Reading a Binding Site: Questions on a Minibinder for Arsenate Reductase

The target is arsenate reductase from Polynucleobacter, and the site on it poses a mixed chemical problem. A greasy pocket lies beside a tryptophan, two positively charged side chains stand close by, and a strand and loop expose backbone polar groups that want hydrogen-bonding partners. A binder must fill the pocket, answer the charges and satisfy the backbone, all with one small surface. The structures described here, and every rise, fall or standstill in affinity, are computed estimates; nothing has been measured.

Target sequence: MKTYNILFLCTHNSGRSIIAEALASTQAKGKFTGYSAGSTPGDTVSPYAIEIAKEHGYDLSKLRSKSWDEYALPDAPHMDFIITVCDNAAGEECPYWPGNPAVAHWGFPDPSLVEGSEEKKRQAYKDVMVGLKKRIDILADLPDESLDSLNIKAIHSQV

Starting binder sequence: SRRRREIRRRYRRVVKRFRKLAKEKGMSKETVKEVLEALEDLVEDLENPNVGFIDLVILIHMLKDEDEEVREKFYEFLEEFVEEVKEL

Here is the predicted structure of the unmutated complex.
Amino acid sequence: MKTYNILFLCTHNSGRSIIAEALASTQAKGKFTGYSAGSTPGDTVSPYAIEIAKEHGYDLSKLRSKSWDEYALPDAPHMDFIITVCDNAAGEECPYWPGNPAVAHWGFPDPSLVEGSEEKKRQAYKDVMVGLKKRIDILADLPDESLDSLNIKAIHSQV
Amino acid sequence: SRRRREIRRRYRRVVKRFRKLAKEKGMSKETVKEVLEALEDLVEDLENPNVGFIDLVILIHMLKDEDEEVREKFYEFLEEFVEEVKEL
């Protein structure tokens, strides 16, 4: 079975993209290896995102907020898909990585902006997790030839 | 830009047609919300110069368990929309 690398991008790499990394790596039956990065990475990963990653069995030692520049290095893994997970509809500027445009944009509200009880905050991150899981599960169920036609190499060759 | 305005105008037509169909077929509010959210992702893909069709595949699969008429009519709305955007 071929394994595909997916890079999830948001601005700070603290919540939404972290959750996506964990889900792609654990919930896709070995079809994906998830990675994440930010254009302006924060200092820490959200404890609520860590909680979700832990619940799904992800190796927590891999979780850190990091710059997309790490994935431009010569020894970085090759990415088959790059997907943004920010909220353009709310006026958030989704990161644009010159030379490495995303092949899809999955808009999600920033859960770190939710105020209130700890339960409310957790629920905001879980809502994002649910939406990400639905999309990742659909991609994971596709045959390899379908995924090969949708990846960065195939998309860029059309341009 | 002009292209983005034209895409958004056609998008609103697809939304209106889908909401009418969804109401007629009694689709759950949860499913309607999810489809509209994924449709917005597709619109945003099409507004950018590097177009990915992953979100089109996601939309089709989100409806796989719905009534056959819903699937067929929505697929027609999507085909028309994508073809019109290609002409812009």

The binder is an 88-residue helical minibinder that meets the target mainly through helix 2, helix 3 and the loop between them. In the starting model, binder Ile54, Val57 and Ile58 on helix 3 cover greasy target residues, while acids on helix 2 face target Lys134, Arg135 and the His105 to Gly107 stretch. Each candidate below is compared with the incumbent, the best design so far.

1. The first candidate makes one change on helix 3, I58W. In the incumbent, binder Ile58 packs against the target's Trp106, Arg135 and Ile138. Does a much larger aromatic side chain serve this spot?

Result: Predicted affinity decreases, and the incumbent stays. The model settles on no dependable pose, so new contacts cannot be read. Tryptophan's bulk is probably more than this spot can take.

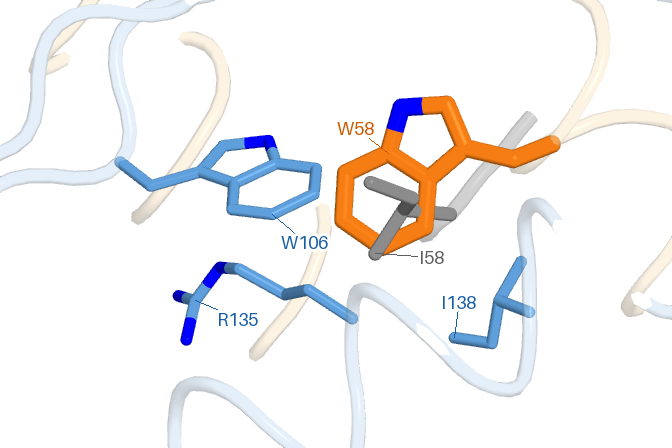
Close-up of I58W, with the old side chain in gray, the new one in orange and target residues Trp106, Arg135 and Ile138 in blue. Here and below, any dashes link polar atoms that lie close in one sampled model; the discussion ignores those that don't recur across predictions.

2. This candidate combines three changes: N50L in the loop, and I54M and V57A on helix 3. Binder Asn50 packs on target Pro101; Ile54 reaches Phe81, Val103, Ala104, Leu139 and Leu150; Val57 covers Leu142 and Leu150. Can the pocket be filled this way instead?

Result: It ranks below the incumbent, with a decrease in predicted affinity, and nothing is carried forward. No trustworthy pose emerges. Alanine offers less greasy surface than valine, which may contribute, but the three changes cannot be separated.

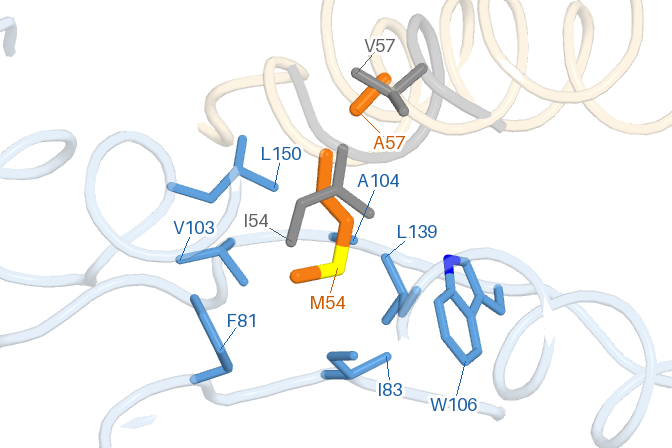
Close-up of I54M and V57A beside target residues Phe81, Ile83, Val103, Ala104, Trp106, Leu139 and Leu150.

3. Two changes come together here, E44N on helix 2 and I54E on helix 3. Binder Glu44 hydrogen-bonds to and packs on target His105, and Ile54 sits among Phe81, Val103, Ala104, Leu139 and Leu150. What follows from removing a charge at one position and adding one at the other?

Result: Predicted affinity decreases, so the incumbent is kept. Again the model is too unsure of the pose to show replacement contacts. A charged glutamate is likely a poor match for the greasy residues around position 54, though the pair is not tested apart.

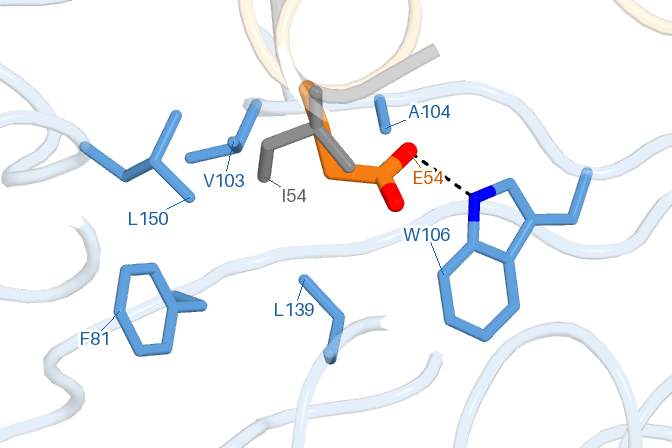
Close-up of I54E beside target residues Phe81, Val103, Ala104, Trp106, Leu139 and Leu150.

4. Position 58 returns with a gentler change, I58V. The incumbent's Ile58 still packs on the target's Trp106, Arg135 and Ile138. Is a slightly smaller greasy side chain good enough?

Result: No; the model expects weaker binding, and predicted affinity decreases. The pose is not reliable enough to list contacts. Valine keeps the greasy character but is smaller, so lost packing surface is a reasonable inference. Isoleucine stays.

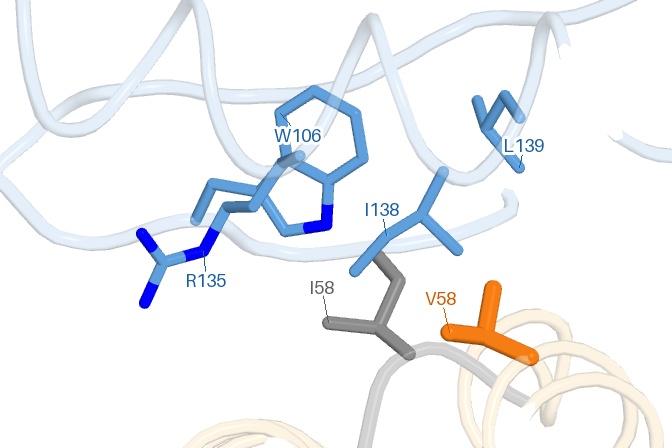
Close-up of I58V beside target residues Trp106, Arg135, Ile138 and Leu139.

5. The same residue is now made polar, I58Q, in place of the isoleucine that touches target Trp106, Arg135 and Ile138. Could an uncharged polar side chain do well next to an arginine and a tryptophan?

Result: Predicted affinity decreases once more and the incumbent is unchanged. With no settled pose, the new contacts remain unknown. Glutamine's polar end probably pays a cost beside Trp106 and Ile138 that a greasy side chain avoids.

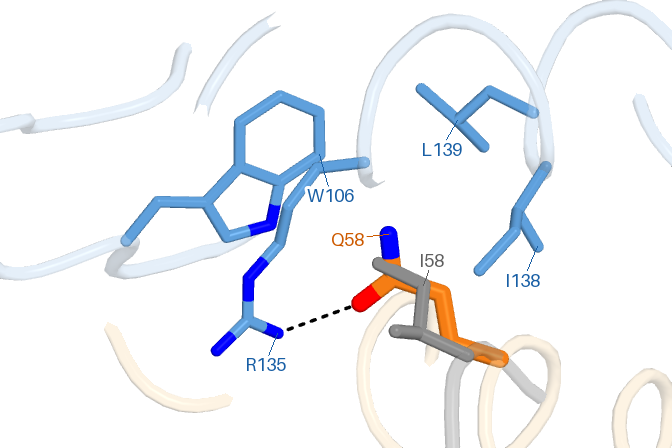
Close-up of I58Q beside target residues Trp106, Arg135, Ile138 and Leu139.

6. On helix 2, the single change is D41E. Binder Asp41 does several jobs: it packs on target Trp106, hydrogen-bonds to the backbone of Gly107 and forms a salt bridge with Arg135. Does the same charge on a longer side chain do them as well?

Result: It does not, by this estimate: predicted affinity decreases and Asp41 is retained. The modelled pose is too uncertain to show which contacts survive. Since the charge is unchanged, the extra length is the likely problem.

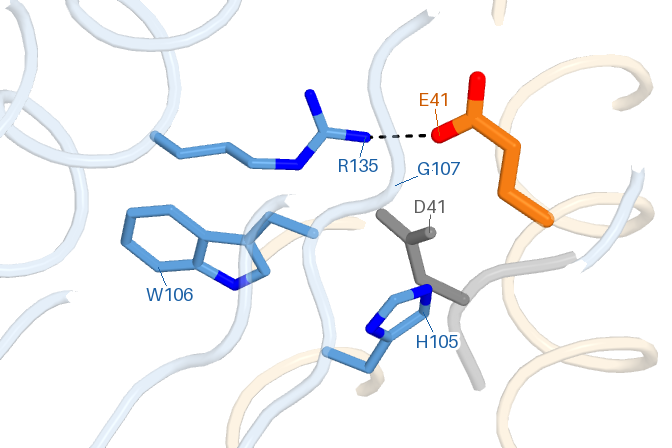
Close-up of D41E beside target residues His105, Trp106, Gly107 and Arg135.

7. Also on helix 2, this candidate carries A38M. Binder Ala38 makes only slight contact with target Arg135. What does a long, greasy side chain do beside that charged neighbour?

Result: Predicted affinity increases, and A38M joins the incumbent. Met38 now packs on target Lys134 and Arg135, and the whole pose shifts. Binder Phe53 gains packing on Lys153, and His61 gains packing and a hydrogen bond with Asp141. In exchange, Glu34 loses its packing and salt bridge with Lys134, and Asp41 loses its packing on Trp106. Methionine's added size probably helps by covering the carbon-rich stretches of the two basic side chains.

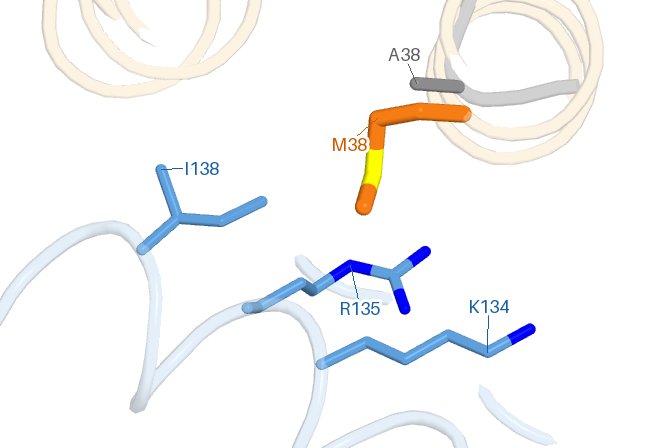
Close-up of A38M, with the old binder laid onto the new pose, beside target residues Lys134, Arg135 and Ile138.

8. Two changes are paired: F53P at the start of helix 3 and K86E on helix 4. Binder Phe53 packs on target Leu150 and Lys153, while Lys86 packs on Val159. Can the design afford to replace both?

Result: Yes, on this prediction; predicted affinity increases, and both changes are carried forward. Yet Pro53 only grazes target Val103 and Leu150, and Glu86 has no lasting contact. Binder Ile54 gains packing on Leu139. The direct contacts do not explain the improvement, and it cannot be assigned to either change.

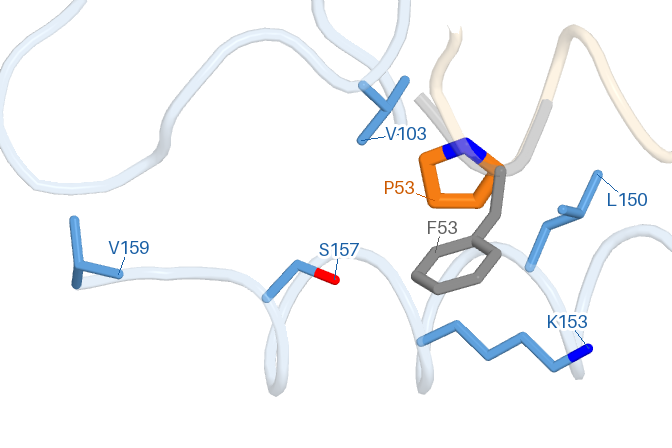
Close-up of F53P beside target residues Val103, Leu150, Lys153, Ser157 and Val159.

9. Three changes arrive at once: E44L on helix 2, with I54M and V57I on helix 3. In the shifted pose, binder Glu44 hydrogen-bonds to the backbone of target Gly107 and packs on it, but lies near the like-charged Asp87. Ile54 covers Phe81, Val103, Ala104, Leu139 and Leu150, and Val57 covers Leu142 and Leu150. Is more greasy surface the answer?

Result: Predicted affinity decreases sharply, and the incumbent stands. Leu44 finds no steady partner, Met54 loses Val103 but keeps its other contacts, and Ile57 keeps both of its own. The pose moves: binder Asp41 gains a salt bridge with Arg135, while Asp45 packs on His105 but comes near Asp87, and Asn50 loses His105. Leucine cannot replace the hydrogen bond of Glu44, which may matter, but the drop belongs to the set.

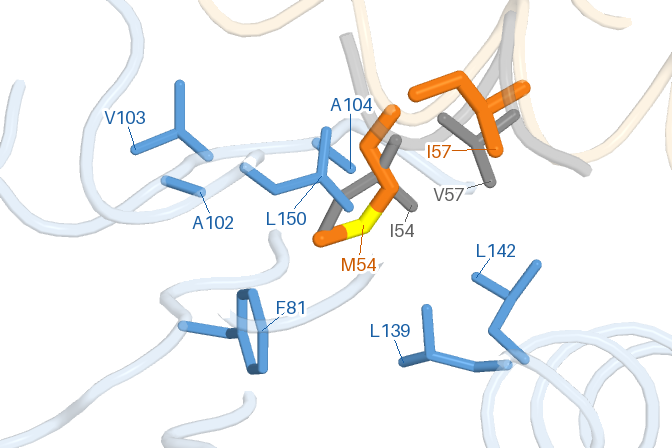
Close-up of I54M and V57I beside target residues Phe81, Ala102, Val103, Ala104, Leu139, Leu142 and Leu150.

10. This candidate pairs R8F on helix 1 with E44V on helix 2. Binder Arg8 has no steady contact with the target. Glu44 still has its Gly107 contacts and its unfavourable neighbour, target Asp87. Does swapping out the acid pay?

Result: Not in this pairing; predicted affinity decreases, and neither change is kept. Phe8 remains without a steady contact, and Val44 touches target Ala89 only lightly. The lost hydrogen bond at position 44 may outweigh the relief from like charge, though R8F could also play a part.

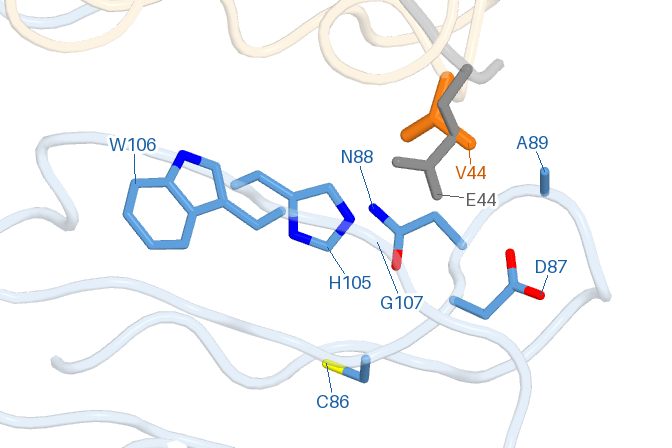
Close-up of E44V beside target residues Cys86, Asp87, Asn88, Ala89, His105, Trp106 and Gly107.

11. E44V appears again, now with E34D on helix 2 and D55N on helix 3. Binder Glu34 has no steady contact at this stage, Glu44 is as before, and Asp55 hydrogen-bonds to target Trp106. Does the new company alter the verdict?

Result: Predicted affinity increases, and all three changes enter the incumbent. Asp34 packs on and forms a salt bridge with target Lys134; Val44 packs on Asn88 and His105; Asn55 keeps Trp106 and adds a hydrogen bond to the backbone of His105. As the pose shifts, binder Asp41 gains packing on His105 and Trp106 and a hydrogen bond to the backbone of Gly107. Met38 loses Lys134, Asn50 loses His105, and His61 loses its hydrogen bond to Asp141. Better-matched charge and polarity probably help, but no single change can take the credit.

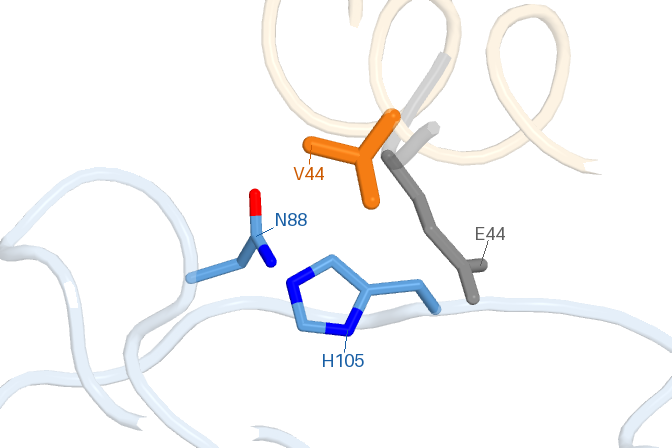
Close-up of E44V, with the old binder laid onto the new pose, beside target residues Asn88 and His105.

12. Three changes follow: M38F and V44A on helix 2, and I58V on helix 3. Binder Met38 packs on target Arg135, Val44 on Asn88 and His105, and Ile58 on Trp106, Arg135, Ile138 and Leu139. Can one larger side chain make up for two smaller ones?

Result: Predicted affinity falls by a large margin, and the incumbent is kept. Phe38 packs on Arg135 and Ile138, but Ala44 retains only His105 and Val58 only Ile138. Binder His61 regains its packing and hydrogen bond with Asp141. Lost greasy surface at 44 and 58 is a plausible cause; I58V also does poorly alone in the starting design.

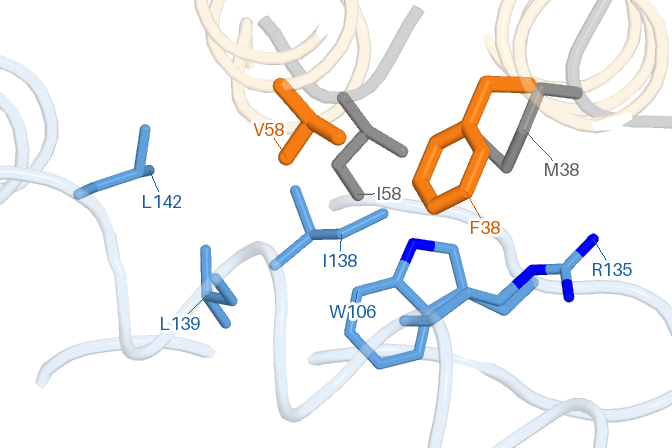
Close-up of I58V and M38F beside target residues Trp106, Arg135, Ile138, Leu139 and Leu142.

13. Two side chains are lengthened without altering their chemical type: D34E on helix 2 and N50Q in the loop. Binder Asp34 packs on and forms a salt bridge with target Lys134, and Asn50 packs on Pro101. Is the extra reach useful?

Result: The estimate says otherwise: predicted affinity decreases, and both changes are dropped. Glu34 keeps the packing and the salt bridge, whereas Gln50 barely meets target Tyr96 and Ala102. Binder Met62 gains packing on Ile138. The weaker loop contact may be the cause, but the two changes are not separated.

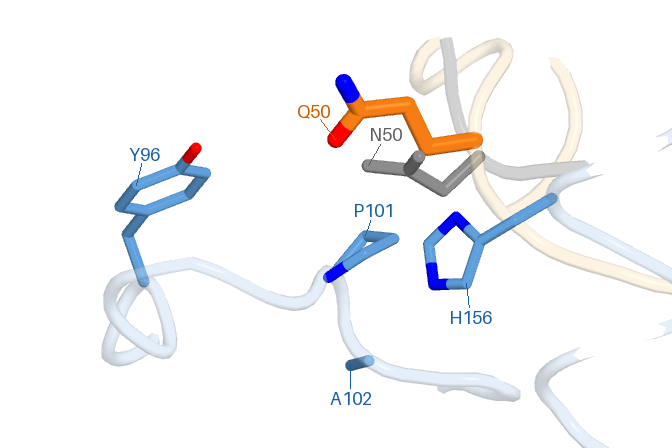
Close-up of N50Q beside target residues Tyr96, Pro101, Ala102 and His156.

14. A single change on helix 3, N55S, tests the asparagine that hydrogen-bonds to target Trp106 and to the backbone of His105. Is a smaller polar side chain sufficient?

Result: Far from it; predicted affinity decreases strongly, and Asn55 remains. Ser55 has only faint contact with target Ala104 and Trp106, and both hydrogen bonds are gone. Serine is polar too, so its shorter length is the likely fault.

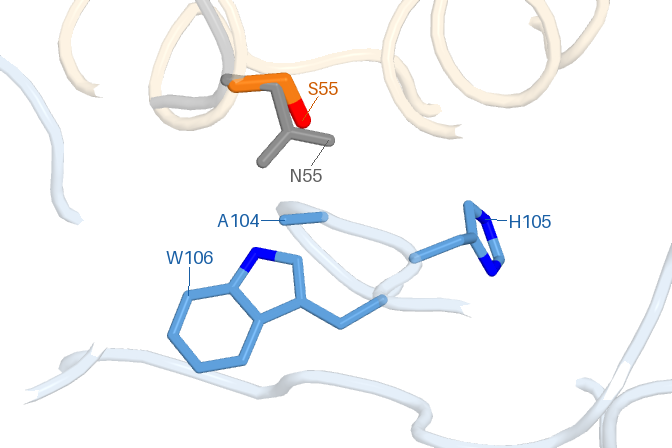
Close-up of N55S beside target residues Ala104, His105 and Trp106.

15. In the loop, one change trims a greasy residue, V51A. Binder Val51 makes only marginal contact with target Ile155. What happens when it becomes smaller still?

Result: Predicted affinity increases, and V51A is carried forward. Ala51 packs on Ile155, and the neighbouring binder Asn50 gains a hydrogen bond to target Tyr96 and a backbone-to-backbone one with Val103. The smaller side chain may let the loop settle closer to the target.

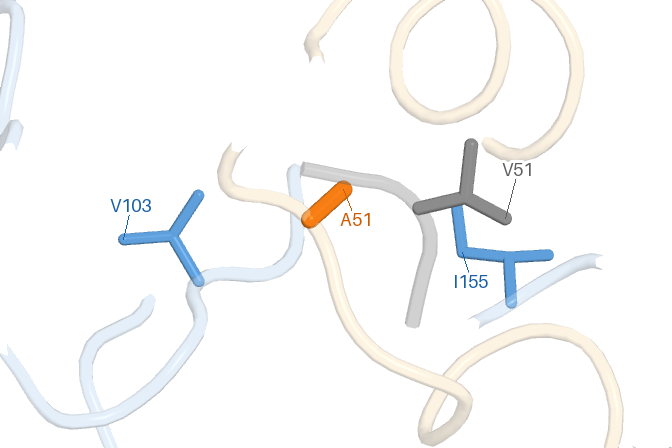
Close-up of V51A beside target residues Val103 and Ile155.

16. This candidate joins H61F on helix 3 to E86D on helix 4. Binder His61 packs on target Ile138 and Leu142, and Glu86 now packs on His156. Does either the ring or the acid need its exact form?

Result: Predicted affinity is essentially unchanged, so the incumbent stays. Phe61 packs on the same two residues, Asp86 has little hold on His156, and binder Leu56 gains packing on Ile155. Both histidine and phenylalanine present a flat aromatic ring, which may be why position 61 keeps its contacts.

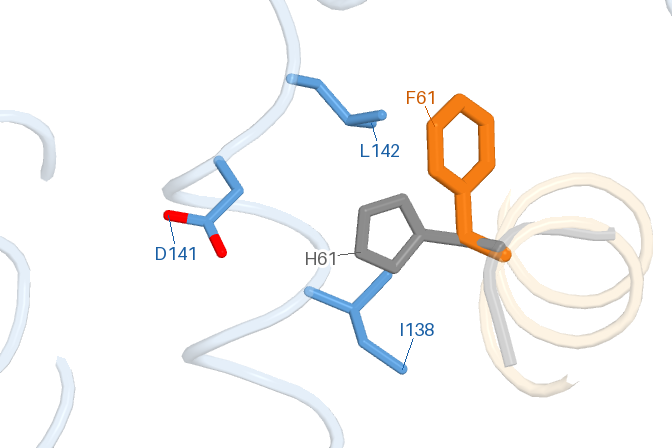
Close-up of H61F beside target residues Ile138, Asp141 and Leu142.

17. H61F comes back, this time with V57L on helix 3. Binder Val57 packs on target Leu142 and Leu150, and His61 on Ile138 and Leu142. Does a larger greasy side chain at 57 add grip?

Result: Predicted affinity decreases, and neither change is adopted. Leu57 keeps Leu150 but loses Leu142, while Phe61 adds Asp141 to its contacts. Binder Asn50 loses its hydrogen bonds to Tyr96 and Val103, and Ile54 loses Leu139. Leucine's extra size may disturb the fit; H61F was neutral in its earlier pairing, but that does not settle the blame.

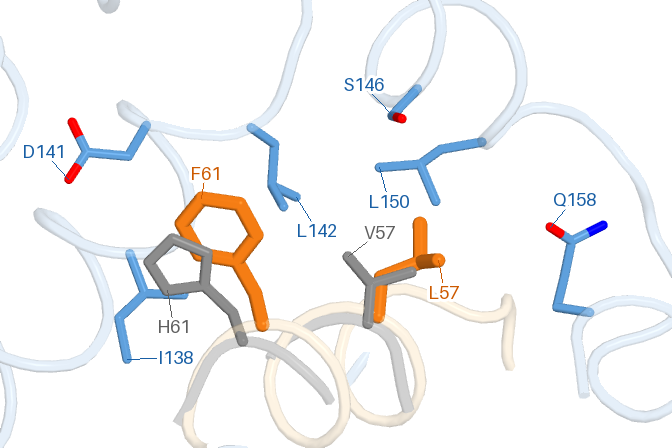
Close-up of H61F and V57L beside target residues Ile138, Asp141, Leu142, Ser146, Leu150 and Gln158.

The best design overall is therefore the incumbent after V51A. It carries E34D, A38M, E44V, V51A, F53P, D55N and K86E, and its predicted affinity is far above that of the starting design.

Final binder sequence: SRRRREIRRRYRRVVKRFRKLAKEKGMSKETVKDVLEMLEDLVVDLENPNAGPINLVILIHMLKDEDEEVREKFYEFLEEFVEEVEEL

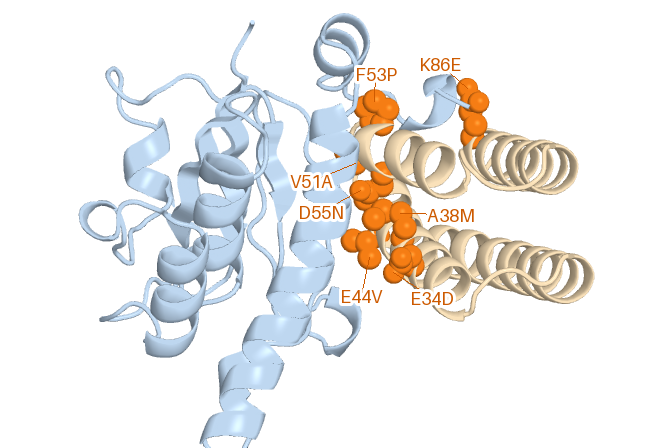
The whole final complex, with the target in pale blue, the binder in pale orange and the side chains that differ from the start shown as orange spheres.

What does this target want from a binder? The predictions favor a greasy core on helix 3. Ile58 has the firmest support, since tryptophan, valine and glutamine each do worse alone. Ile54 and Val57 look well suited to the pocket, but their replacements were only tried in combinations.

Beside the core, the predictions favor precise polar partners. Asn55 serves Trp106 and the backbone of His105, and serine alone is a large step down. Asp41 serves Arg135 and the backbone of Gly107, and glutamate alone is worse. An acid at 34 can pair with Lys134; whether aspartate beats glutamate there is unresolved.

On the rim, methionine at 38 and alanine at 51 each help as lone changes. Valine at 44 succeeds in one combination and fails in another, so it depends on its surroundings. Asn50 is best left alone for now, since leucine and glutamine both appear in weaker candidates. Position 61 seems to accept either aromatic ring, while the benefit of Pro53 and Glu86 is known only for the pair.

What to avoid, then, is oversized, trimmed or polar side chains at 58, and a changed length at 41 or a shortened one at 55. A charge in the pocket at 54 also looks unwise, though that rests on a paired test.